The target is a DUF6292 domain-containing protein from Amycolatopsis.

Target sequence: MLTDPHSAAAKGLAQYLRLVARELGLDAAQGYYELDAPAGAYLDLQRRLAAFPTRNTALVWDEEHGWAVGVDSHSGLSLVVLSHLGERVLPPPEAVAAFVEAIFNGRWPGQARPSRLRRADAEDGLDAELAAYARVPVGHGRSEPVPA

Starting antibody Fv, numbered sequentially along each chain: VH: EVQLQESGPSLVKPSQTLSLTCSVTGDSITKSYWSWIRKFPGNKLEYMGYIDYDGDTNYHPSLKSRISITRDTSKNQHYLQLSSVTTEDTATYYCANLEDFYWGEGTLVTVSA VL: DIVLTQSPATLSVTPGDSVSLSCRASQSVRILLHWYQQKSHESPRLLIKYADERESGIPSRFSGSGSGTDFTLSINSVETEDFGMYFCQQALTLPTTFGGGTKLEIK

In silico complex, binder last:
């Protein structure tokens, strides 16, 4: 249950996000997540796309739509989503990194519009999949993503 | 209110350099990136390039050997130079902020002997 | 370069008609497709940004739809001030590119 911050699933989400940040060479402490339904996460990619030279690029996740890459809107209060990974809400961390790197290499995998991959209250095994990530060892000196 | 105004000669001879100024009022040019776009006879629009808040430029590959975009932050202006012009460079030239969707009024430049 | 193909090239209508203008991209531009109106001797005016987001001050009779490669600008109940040129622009990759335009004219 992701709404319980002490559950194995919630701990697994934090660890999963740390592993994604590691695959990208990023410090997970610069990202954050929320456990309110739907659960979501945000990671600053610390890189910019040439077509958006004044906007930060971000990697975002939520439990209903999975991963997406976007840029900050110029109004500063929202994200313009450029591509949704799609397919799975919880792909392997290396698949997420490959998605991000393809975009920075000028390729645009994924979908233009979000797909609802699951509902936040679905009984579909996501909690168990996340709980398995809780058993992956935390590396020495690695930061945790910050709860919101 | 942000306003953009193009200025410069309306007639340029072949082989010369086309030079235009974009004057920006209502905001600082150091807060965004600023583009030049031209519209040819027949209504074809072509992006030419931009200059960003750090002064870095991006140019359309077909123009990169002939184009220069520069700025003067103290005058809040940016400039287009296009060298070695031909009659095919006859167009209405716009400066624009394509991030916030501000466009200048445009200025027709005719390249003719 | 991503080519944007607009159709039809010209659309002749009577005020009060409803119309749809098409923009097709040679490869996906996601939702980074903008629509402009340009009247004679004026600069382009933004109507729709990010495929379907109406710009502030644009009448509700204008709407946009689509994603990827196929985009539509719809005008419900055309008014006399709507006649002019309409362009799409893709903003996903450099160089940003524009469609060839659709002329909306009075029948």
């Amino acid at each position: 249950m992701l709404t319980d911050p002490h559950s194995a699933a919630a701990k697994g989400l934090a660890q999963y996000l740390r592993l994604v940040a590691r695959e990208l060479g990023l410090d997970a402490a610069q990202g954050y997540y929320e456990l309110d339904a739907p659960a979501g996460a945000y990671l600053d990619l610390q890189r910019r796309l040439a077509a958006f030279p004044t906007r930060n690029t971000a990697l975002v996740w939520d439990e209903e739509h999975g991963w997406a890459v976007g840029v900050d809107s110029h109004s500063g209060l929202s994200l313009v989503v450029l591509s949704h990974l799609g397919e799975r809400v919880l792909p392997p961390p290396e698949a997420v990194a490959a998605f991000v790197e393809a975009i920075f290499n000028g390729r645009w995998p994924g979908q233009a519009r979000p797909s609802r991959l699951r509902r936040a209250d679905a009984e579909d095994g996501l909690d168990a999949e996340l709980a398995a990530y809780a058993r992956v060892p935390v590396g020495h000196g690695r930061s945790e993503p910050v709860p919101a | 209110e942000v306003q953009l105004q193009e200025s410069g000669p309306s007639l340029v001879k072949p082989s010369q350099t086309l030079s235009l100024t974009c004057s920006v009022t209502g905001d600082s040019i150091t807060k965004s990136y600023w583009s030049w776009i031209r519209k040819f006879p027949g209504n074809k629009l072509e992006y030419m390039g931009y200059i960003d808040y750090d002064g870095d430029t991006n140019y359309h590959p077909s123009l990169k050997s002939r184009i220069s975009i520069t700025r003067d932050t103290s005058k809040n202006q940016h400039y287009l130079q296009l060298s070695s012009v031909t009659t095919e460079d006859t167009a209405t030239y716009y400066c624009a902020n394509l991030e916030d969707f501000y466009w200048g009024e445009g200025t027709l430049v005719t390249v003719s002997a | 370069d991503i080519v944007l193909t607009q159709s039809p090239a010209t659309l002749s209508v009577t005020p009060g008609d409803s119309v749809s203008l098409s923009c097709r991209a040679s490869q996906s531009v996601r939702i980074l497709l903008h629509w402009y109106q340009q009247k004679s001797h004026e600069s382009p005016r933004l109507l729709i940004k990010y495929a379907d987001e109406r710009e502030s001050g644009i009448p509700s009779r204008f709407s946009g739809s689509g994603s990827g490669t196929d985009f539509t600008l719809s005008i419900n109940s055309v008014e006399t001030e709507d006649f002019g040129m309409y362009f799409c622009q893709q903003a996903l990759t450099l160089p940003t590119t524009f469609g060839g335009g659709t002329k909306l004219e009075i029948k």

All structures and effects on binding described here are a computer model's presumably plausible estimates, not measurements.

The first design mutates light Ile31 to Val and light Ala91 to Tyr. Ile31 rests against target Arg113, while Ala91 grazes target Ala51 and Phe52. Predicted binding is much weaker, so the starting antibody remains the incumbent, the best design so far and the parent of the next. No reliable binding geometry emerges. Valine may cover Arg113 less well, or tyrosine may force its neighbors to shift.

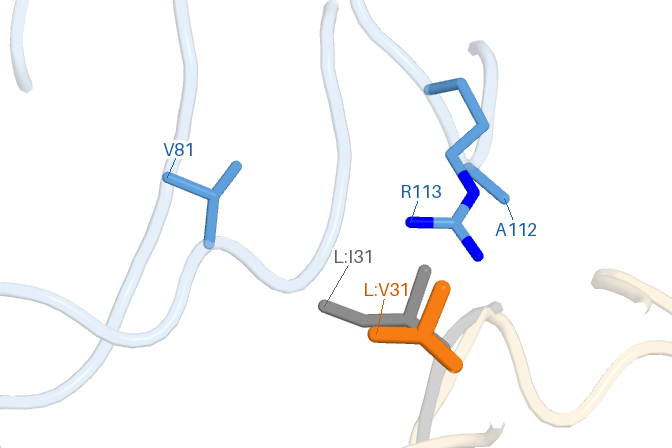
Light Ile31 to Val, with the old side chain in gray, the new one in orange, and target Val81, Ala112 and Arg113 in blue. Here and below, any dashes link polar atoms that lie close in one sampled model; the discussion ignores those that don't recur across predictions.

The second design changes heavy Glu99 to Thr and light Ala51 to Gln. Glu99, in CDR-H3, forms a salt bridge with target Arg55 and hydrogen bonds with Thr54 and His74; light Ala51 only brushes target Arg113. The pair ranks far worse, and its placement on the target is uncertain. Short, neutral threonine probably cannot replace the carboxylate, although the glutamine may also contribute.

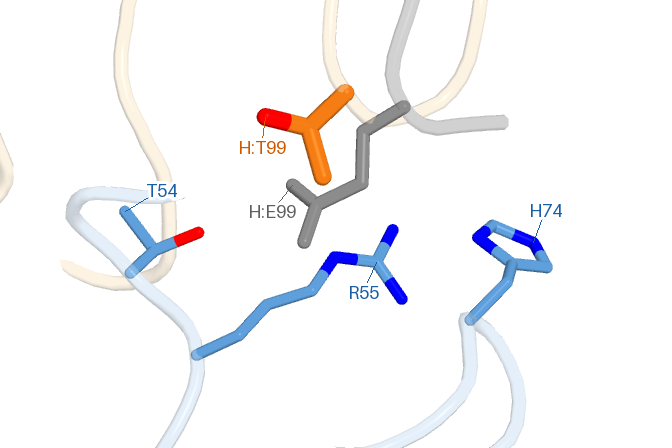
Heavy Glu99 to Thr beside target Thr54, Arg55 and His74.

Next come heavy Tyr33 to Phe and heavy Tyr50 to Met. Both tyrosines lie against target Pro53; Tyr33 also contacts target Thr54, and Tyr50 hydrogen-bonds to the backbone of target Ala50. The mutations are predicted to diminish binding greatly. No dependable complex is available to inspect, but both remove a hydroxyl, and losing the backbone bond is one possible cost.

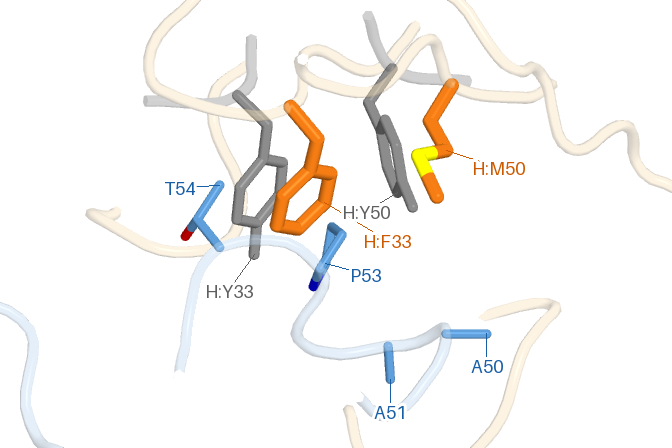
Heavy Tyr33 to Phe and Tyr50 to Met, with target Ala50, Ala51, Pro53 and Thr54.

The fourth design combines heavy Asp52 to Tyr, light Arg30 to Gln and light Ala91 to Gly. Asp52 and Ala91 scarcely reach the target, whereas Arg30, in CDR-L1, hydrogen-bonds to target Ser83 and the backbones of Leu82 and Trp108 through Gln111. Predicted binding is much stronger, and this becomes the incumbent.

Gln30 keeps the bonds to target Leu82 and Ser83 and still leans on Trp108. Tyr52 takes over from heavy Tyr53 in bonding to target Arg48 and covering Thr54, while Gly91 stays marginal. Glutamine may satisfy the target strand without the cost of burying a charge, but no single mutation can be credited.

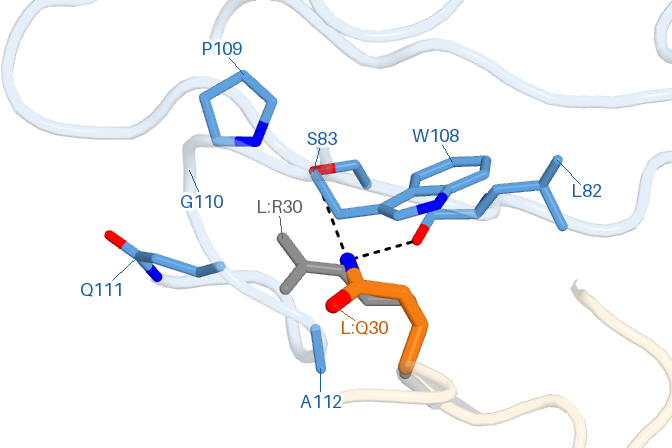
Light Arg30 to Gln among target Leu82, Ser83 and Trp108 through Ala112.

The fifth design mutates heavy Ser32 to Gln and light Leu94 to Tyr. Ser32 skims target Thr54, and Leu94, in CDR-L3, sits against target Ala50 and Ala51. The result is computed to be highly unfavorable. Gln32 reaches target His74, but Tyr94 retains only a faint contact with target Ala51. The two alanines may offer a better seat for leucine than for a large ring.

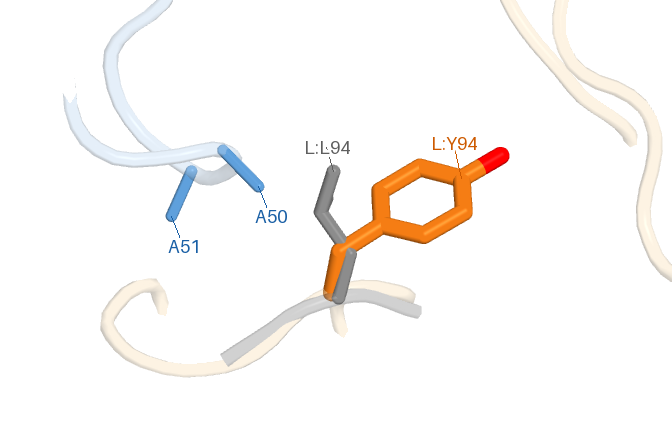
Light Leu94 to Tyr opposite target Ala50 and Ala51.

The sixth design changes heavy Thr30 to Ser and heavy Tyr33 to Met, both in CDR-H1. Thr30 has no persistent contact, and Tyr33 rests on target Pro53. This design ranks better, and both mutations are carried forward.

Ser30 remains off the interface, and Met33 only grazes the target. Nearby, heavy Tyr52 trades target Arg48 and Thr54 for a backbone bond to target Ala50, heavy Tyr53 replaces heavy Tyr50 against target Pro53, and heavy Glu99 meets target Phe52. Removing the ring may let the heavy loops settle differently.

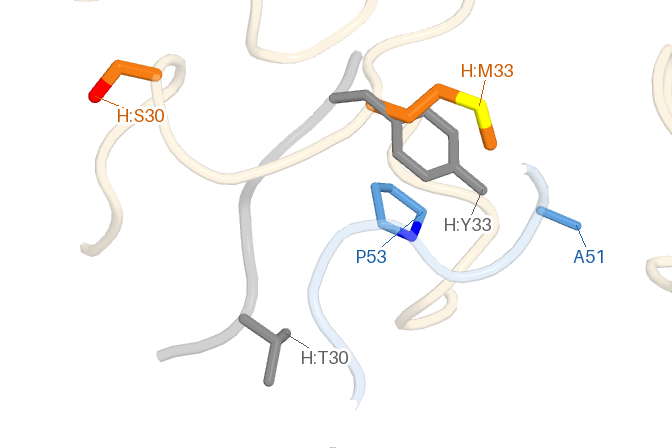
Superimposed view of heavy Tyr33 to Met and Thr30 to Ser, with target Ala51 and Pro53.

Three light-chain mutations follow: Leu32 to Arg, Gly91 to Tyr and Leu94 to Lys. Leu32 contacts target Phe52 and Leu82, Gly91 brushes target Ala51 and Phe52, and Leu94 covers the target's alanine pair. Predicted binding is far weaker, with no trustworthy arrangement of the complex. Placing positive charges against nonpolar surfaces is a likely penalty, perhaps compounded by the tyrosine's bulk.

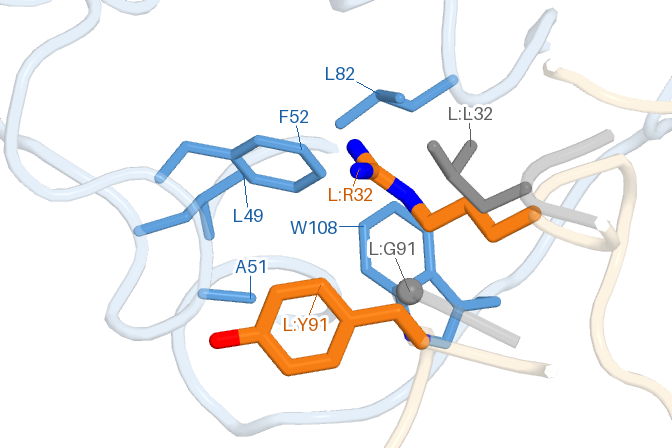
Superimposed view of light Leu32 to Arg and Gly91 to Tyr, with target Ala51, Phe52, Leu82 and Trp108.

The eighth design takes light Tyr50 to Phe and light Leu94 to Phe. The tyrosine lies on target Val80, and the leucine on target Ala50 and Ala51. It ranks far below the incumbent and cannot be placed reliably. A ring may again fit poorly at light position 94, though the missing hydroxyl could matter too.

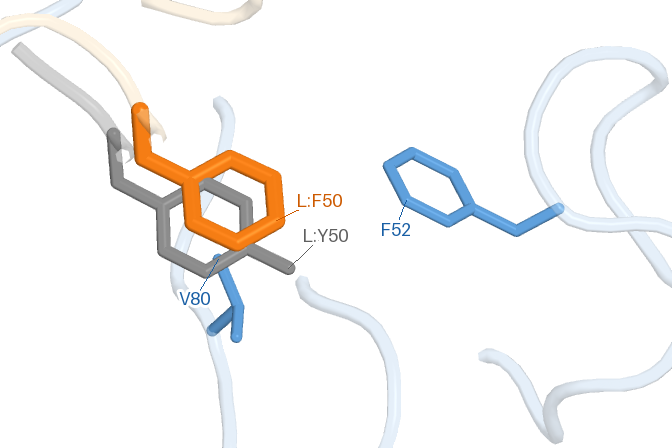
Light Tyr50 to Phe near target Phe52 and Val80.

The ninth design pairs heavy Asp100 to Asn with light Leu92 to Tyr. Asp100 forms a salt bridge with target Arg55 and a hydrogen bond with His74; Leu92 touches target Trp108. Together they are predicted to diminish binding sharply.

Tyr92 adds a hydrogen bond to Trp108, but Asn100 leaves His74 and offers Arg55 only a hydrogen bond. Heavy Glu99 also loses its salt bridge, and light Gln30 its backbone bond. Leaving target Arg55 without an acidic partner plausibly outweighs the gain.

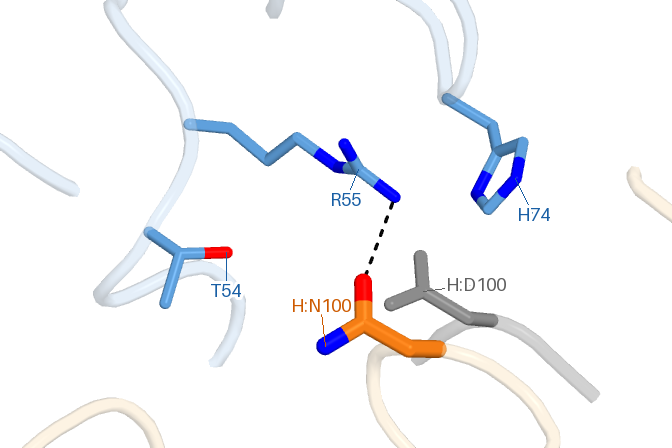
Heavy Asp100 to Asn beside target Thr54, Arg55 and His74.

The tenth design mutates heavy Tyr53 to Pro and light Leu32 to Val. Tyr53 contacts target Pro53, and Leu32 spans target Phe52 and Leu82. The pair is predicted to boost binding and gives the new incumbent.

Val32 keeps only Phe52, and the new proline makes little contact. Heavy Met33 now settles onto target Pro53, while heavy Glu99 gives up its salt bridge, leaving heavy Asp100 paired with target Arg55. Smaller side chains may ease the fit, but the contacts alone do not explain the gain.

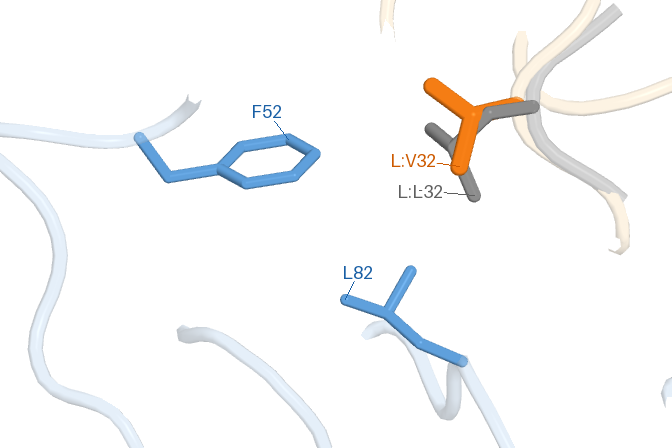
Light Leu32 to Val with target Phe52 and Leu82.

The next design carries heavy Ser32 to Gly, heavy Asp100 to Asn and light Val32 to Ala. On the target, these residues respectively graze Thr54, engage Arg55 and His74, and touch Phe52. The combination is computed to be very unfavorable, and its binding geometry is unresolved. Lost charge, reduced nonpolar contact and a looser loop could each contribute.

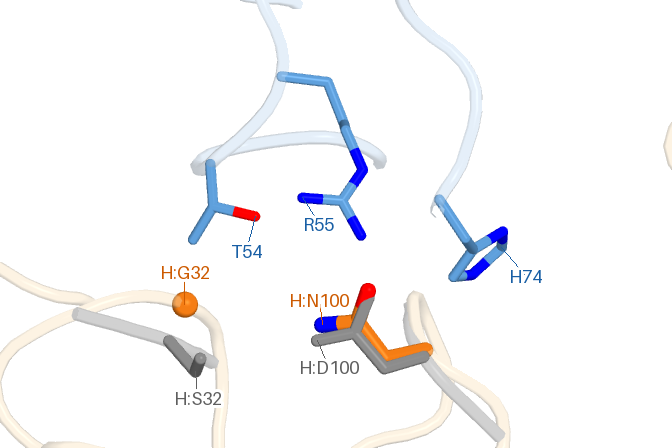
Superimposed view of heavy Asp100 to Asn and Ser32 to Gly, with target Thr54, Arg55 and His74.

The twelfth design changes heavy Asp100 to Pro, light Gly91 to Tyr and light Leu94 to Ile. Asp100 pairs with target Arg55, while the light residues face target Ala50 through Phe52. Predicted binding is weaker.

Ile94 preserves leucine's contacts, and Tyr91 finds room against target Ala51 and Phe52, adding a backbone bond. Pro100, however, disengages, and heavy Glu99 turns toward target Arg55, losing Pro53 and the Thr54 backbone. Disturbing CDR-H3 may cost more than the tyrosine supplies.

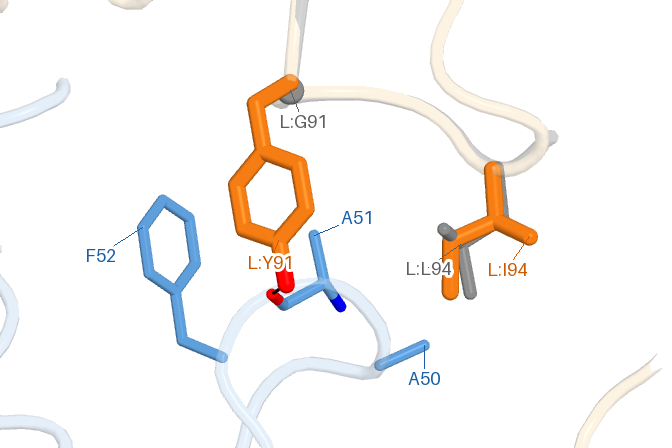
Light Leu94 to Ile and Gly91 to Tyr opposite target Ala50, Ala51 and Phe52.

The same incumbent residues, with the same contacts, next change as follows: heavy Asp100 to Tyr, light Gly91 to Glu and light Leu94 to Arg. This design ranks worse. Tyr100 bonds to target His74 but cannot form a salt bridge, Glu91 and Arg94 hardly engage, and heavy Glu99 loses much of its hold. The charges seem poorly matched to the surfaces they face.

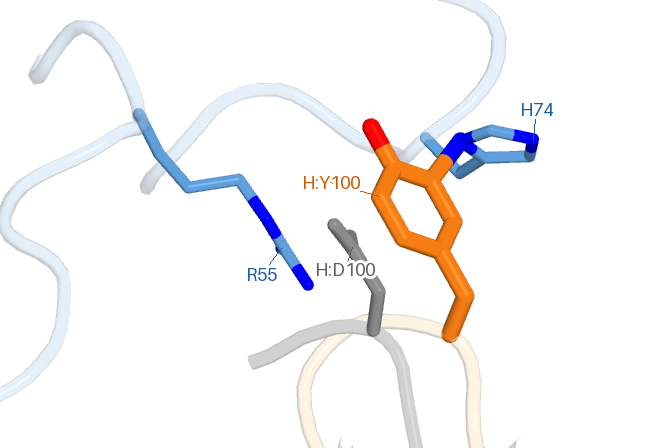
Heavy Asp100 to Tyr beside target Arg55 and His74.

The fourteenth design mutates heavy Pro53 to Ser and light Arg54 to Leu. The proline skims target Pro53 and Thr54, and the arginine has no lasting contact. Predicted binding is essentially unchanged, so the incumbent stays. Neither new residue engages the target. Heavy Tyr50 and Tyr52 gain hydrogen bonds while heavy Glu99 loses contact with target Phe52 and Pro53, changes that may cancel.

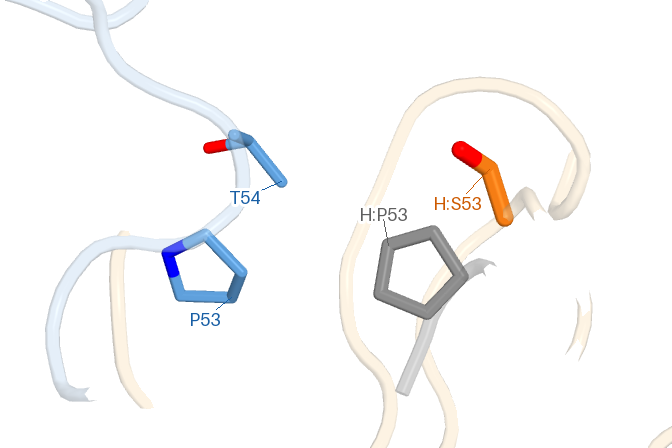
Heavy Pro53 to Ser near target Pro53 and Thr54.

The fifteenth design restores three starting light-chain residues: Gln30 to Arg, Val32 to Leu and Gly91 to Ala. Gln30 bonds to target Leu82 and Ser83, Val32 contacts target Phe52, and Gly91 just reaches target Ala51 and Phe52. The design ranks far worse.

Arg30 regains backbone bonds to target Trp108, Gly110 and Gln111, Leu32 recovers target Leu82, and Ala91 stays marginal. These added contacts do not explain the decline, but the comparison favors the smaller residues as a group.

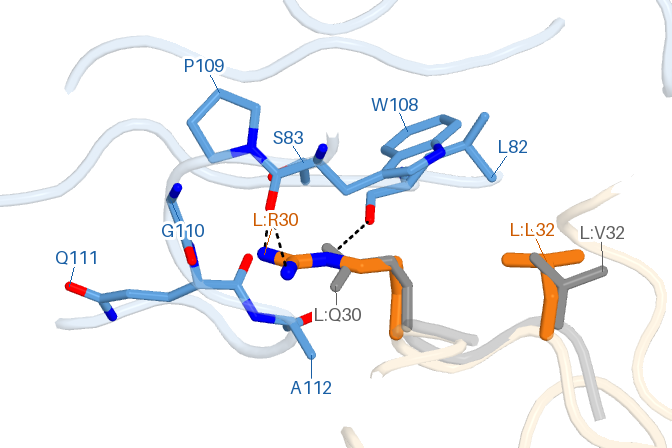
Light Gln30 to Arg and Val32 to Leu among target Leu82, Ser83 and Trp108 through Ala112.

The tenth design is best overall, with a confidently modelled interface and much stronger predicted binding than the start. It carries heavy Ser30, Met33, Tyr52 and Pro53, and light Gln30, Val32 and Gly91.

Its sequence: VH: EVQLQESGPSLVKPSQTLSLTCSVTGDSISKSMWSWIRKFPGNKLEYMGYIYPDGDTNYHPSLKSRISITRDTSKNQHYLQLSSVTTEDTATYYCANLEDFYWGEGTLVTVSA VL: DIVLTQSPATLSVTPGDSVSLSCRASQSVQIVLHWYQQKSHESPRLLIKYADERESGIPSRFSGSGSGTDFTLSINSVETEDFGMYFCQQGLTLPTTFGGGTKLEIK

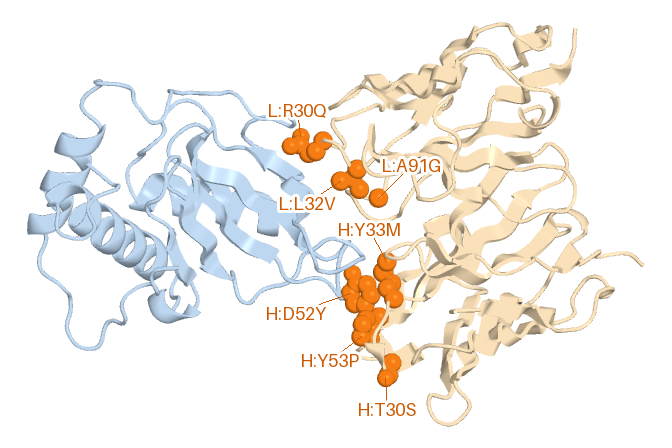
The final complex, with the target in pale blue, the antibody in pale orange and side chains that differ from the start as orange spheres.

Because mutations were always made together, preferences at single positions remain inferences. In the heavy chain, the predictions favor an acidic CDR-H3, with Glu99 lying along target Phe52 through Thr54 and Asp100 pairing with target Arg55 beside His74. Heavy Met33 supplies a flexible nonpolar contact to target Pro53, and heavy Tyr52 a hydrogen bond to the target Ala50 backbone.

In the light chain, they favor neutral, polar Gln30 at target Leu82 and Ser83, compact Val32 on target Phe52, and glycine at 91. Light Leu94, Leu92 and Tyr50 cover the target's alanine pair, Trp108 and Val80 respectively, while light Ile31, Asp52, Gly66 and Ser67 hold target Arg113. The predictions discourage removing either heavy-chain acid, placing rings at light 94, and adding charge at light 32, 91 or 94. They favor matched chemistry and modest side chains over simply accumulating contacts.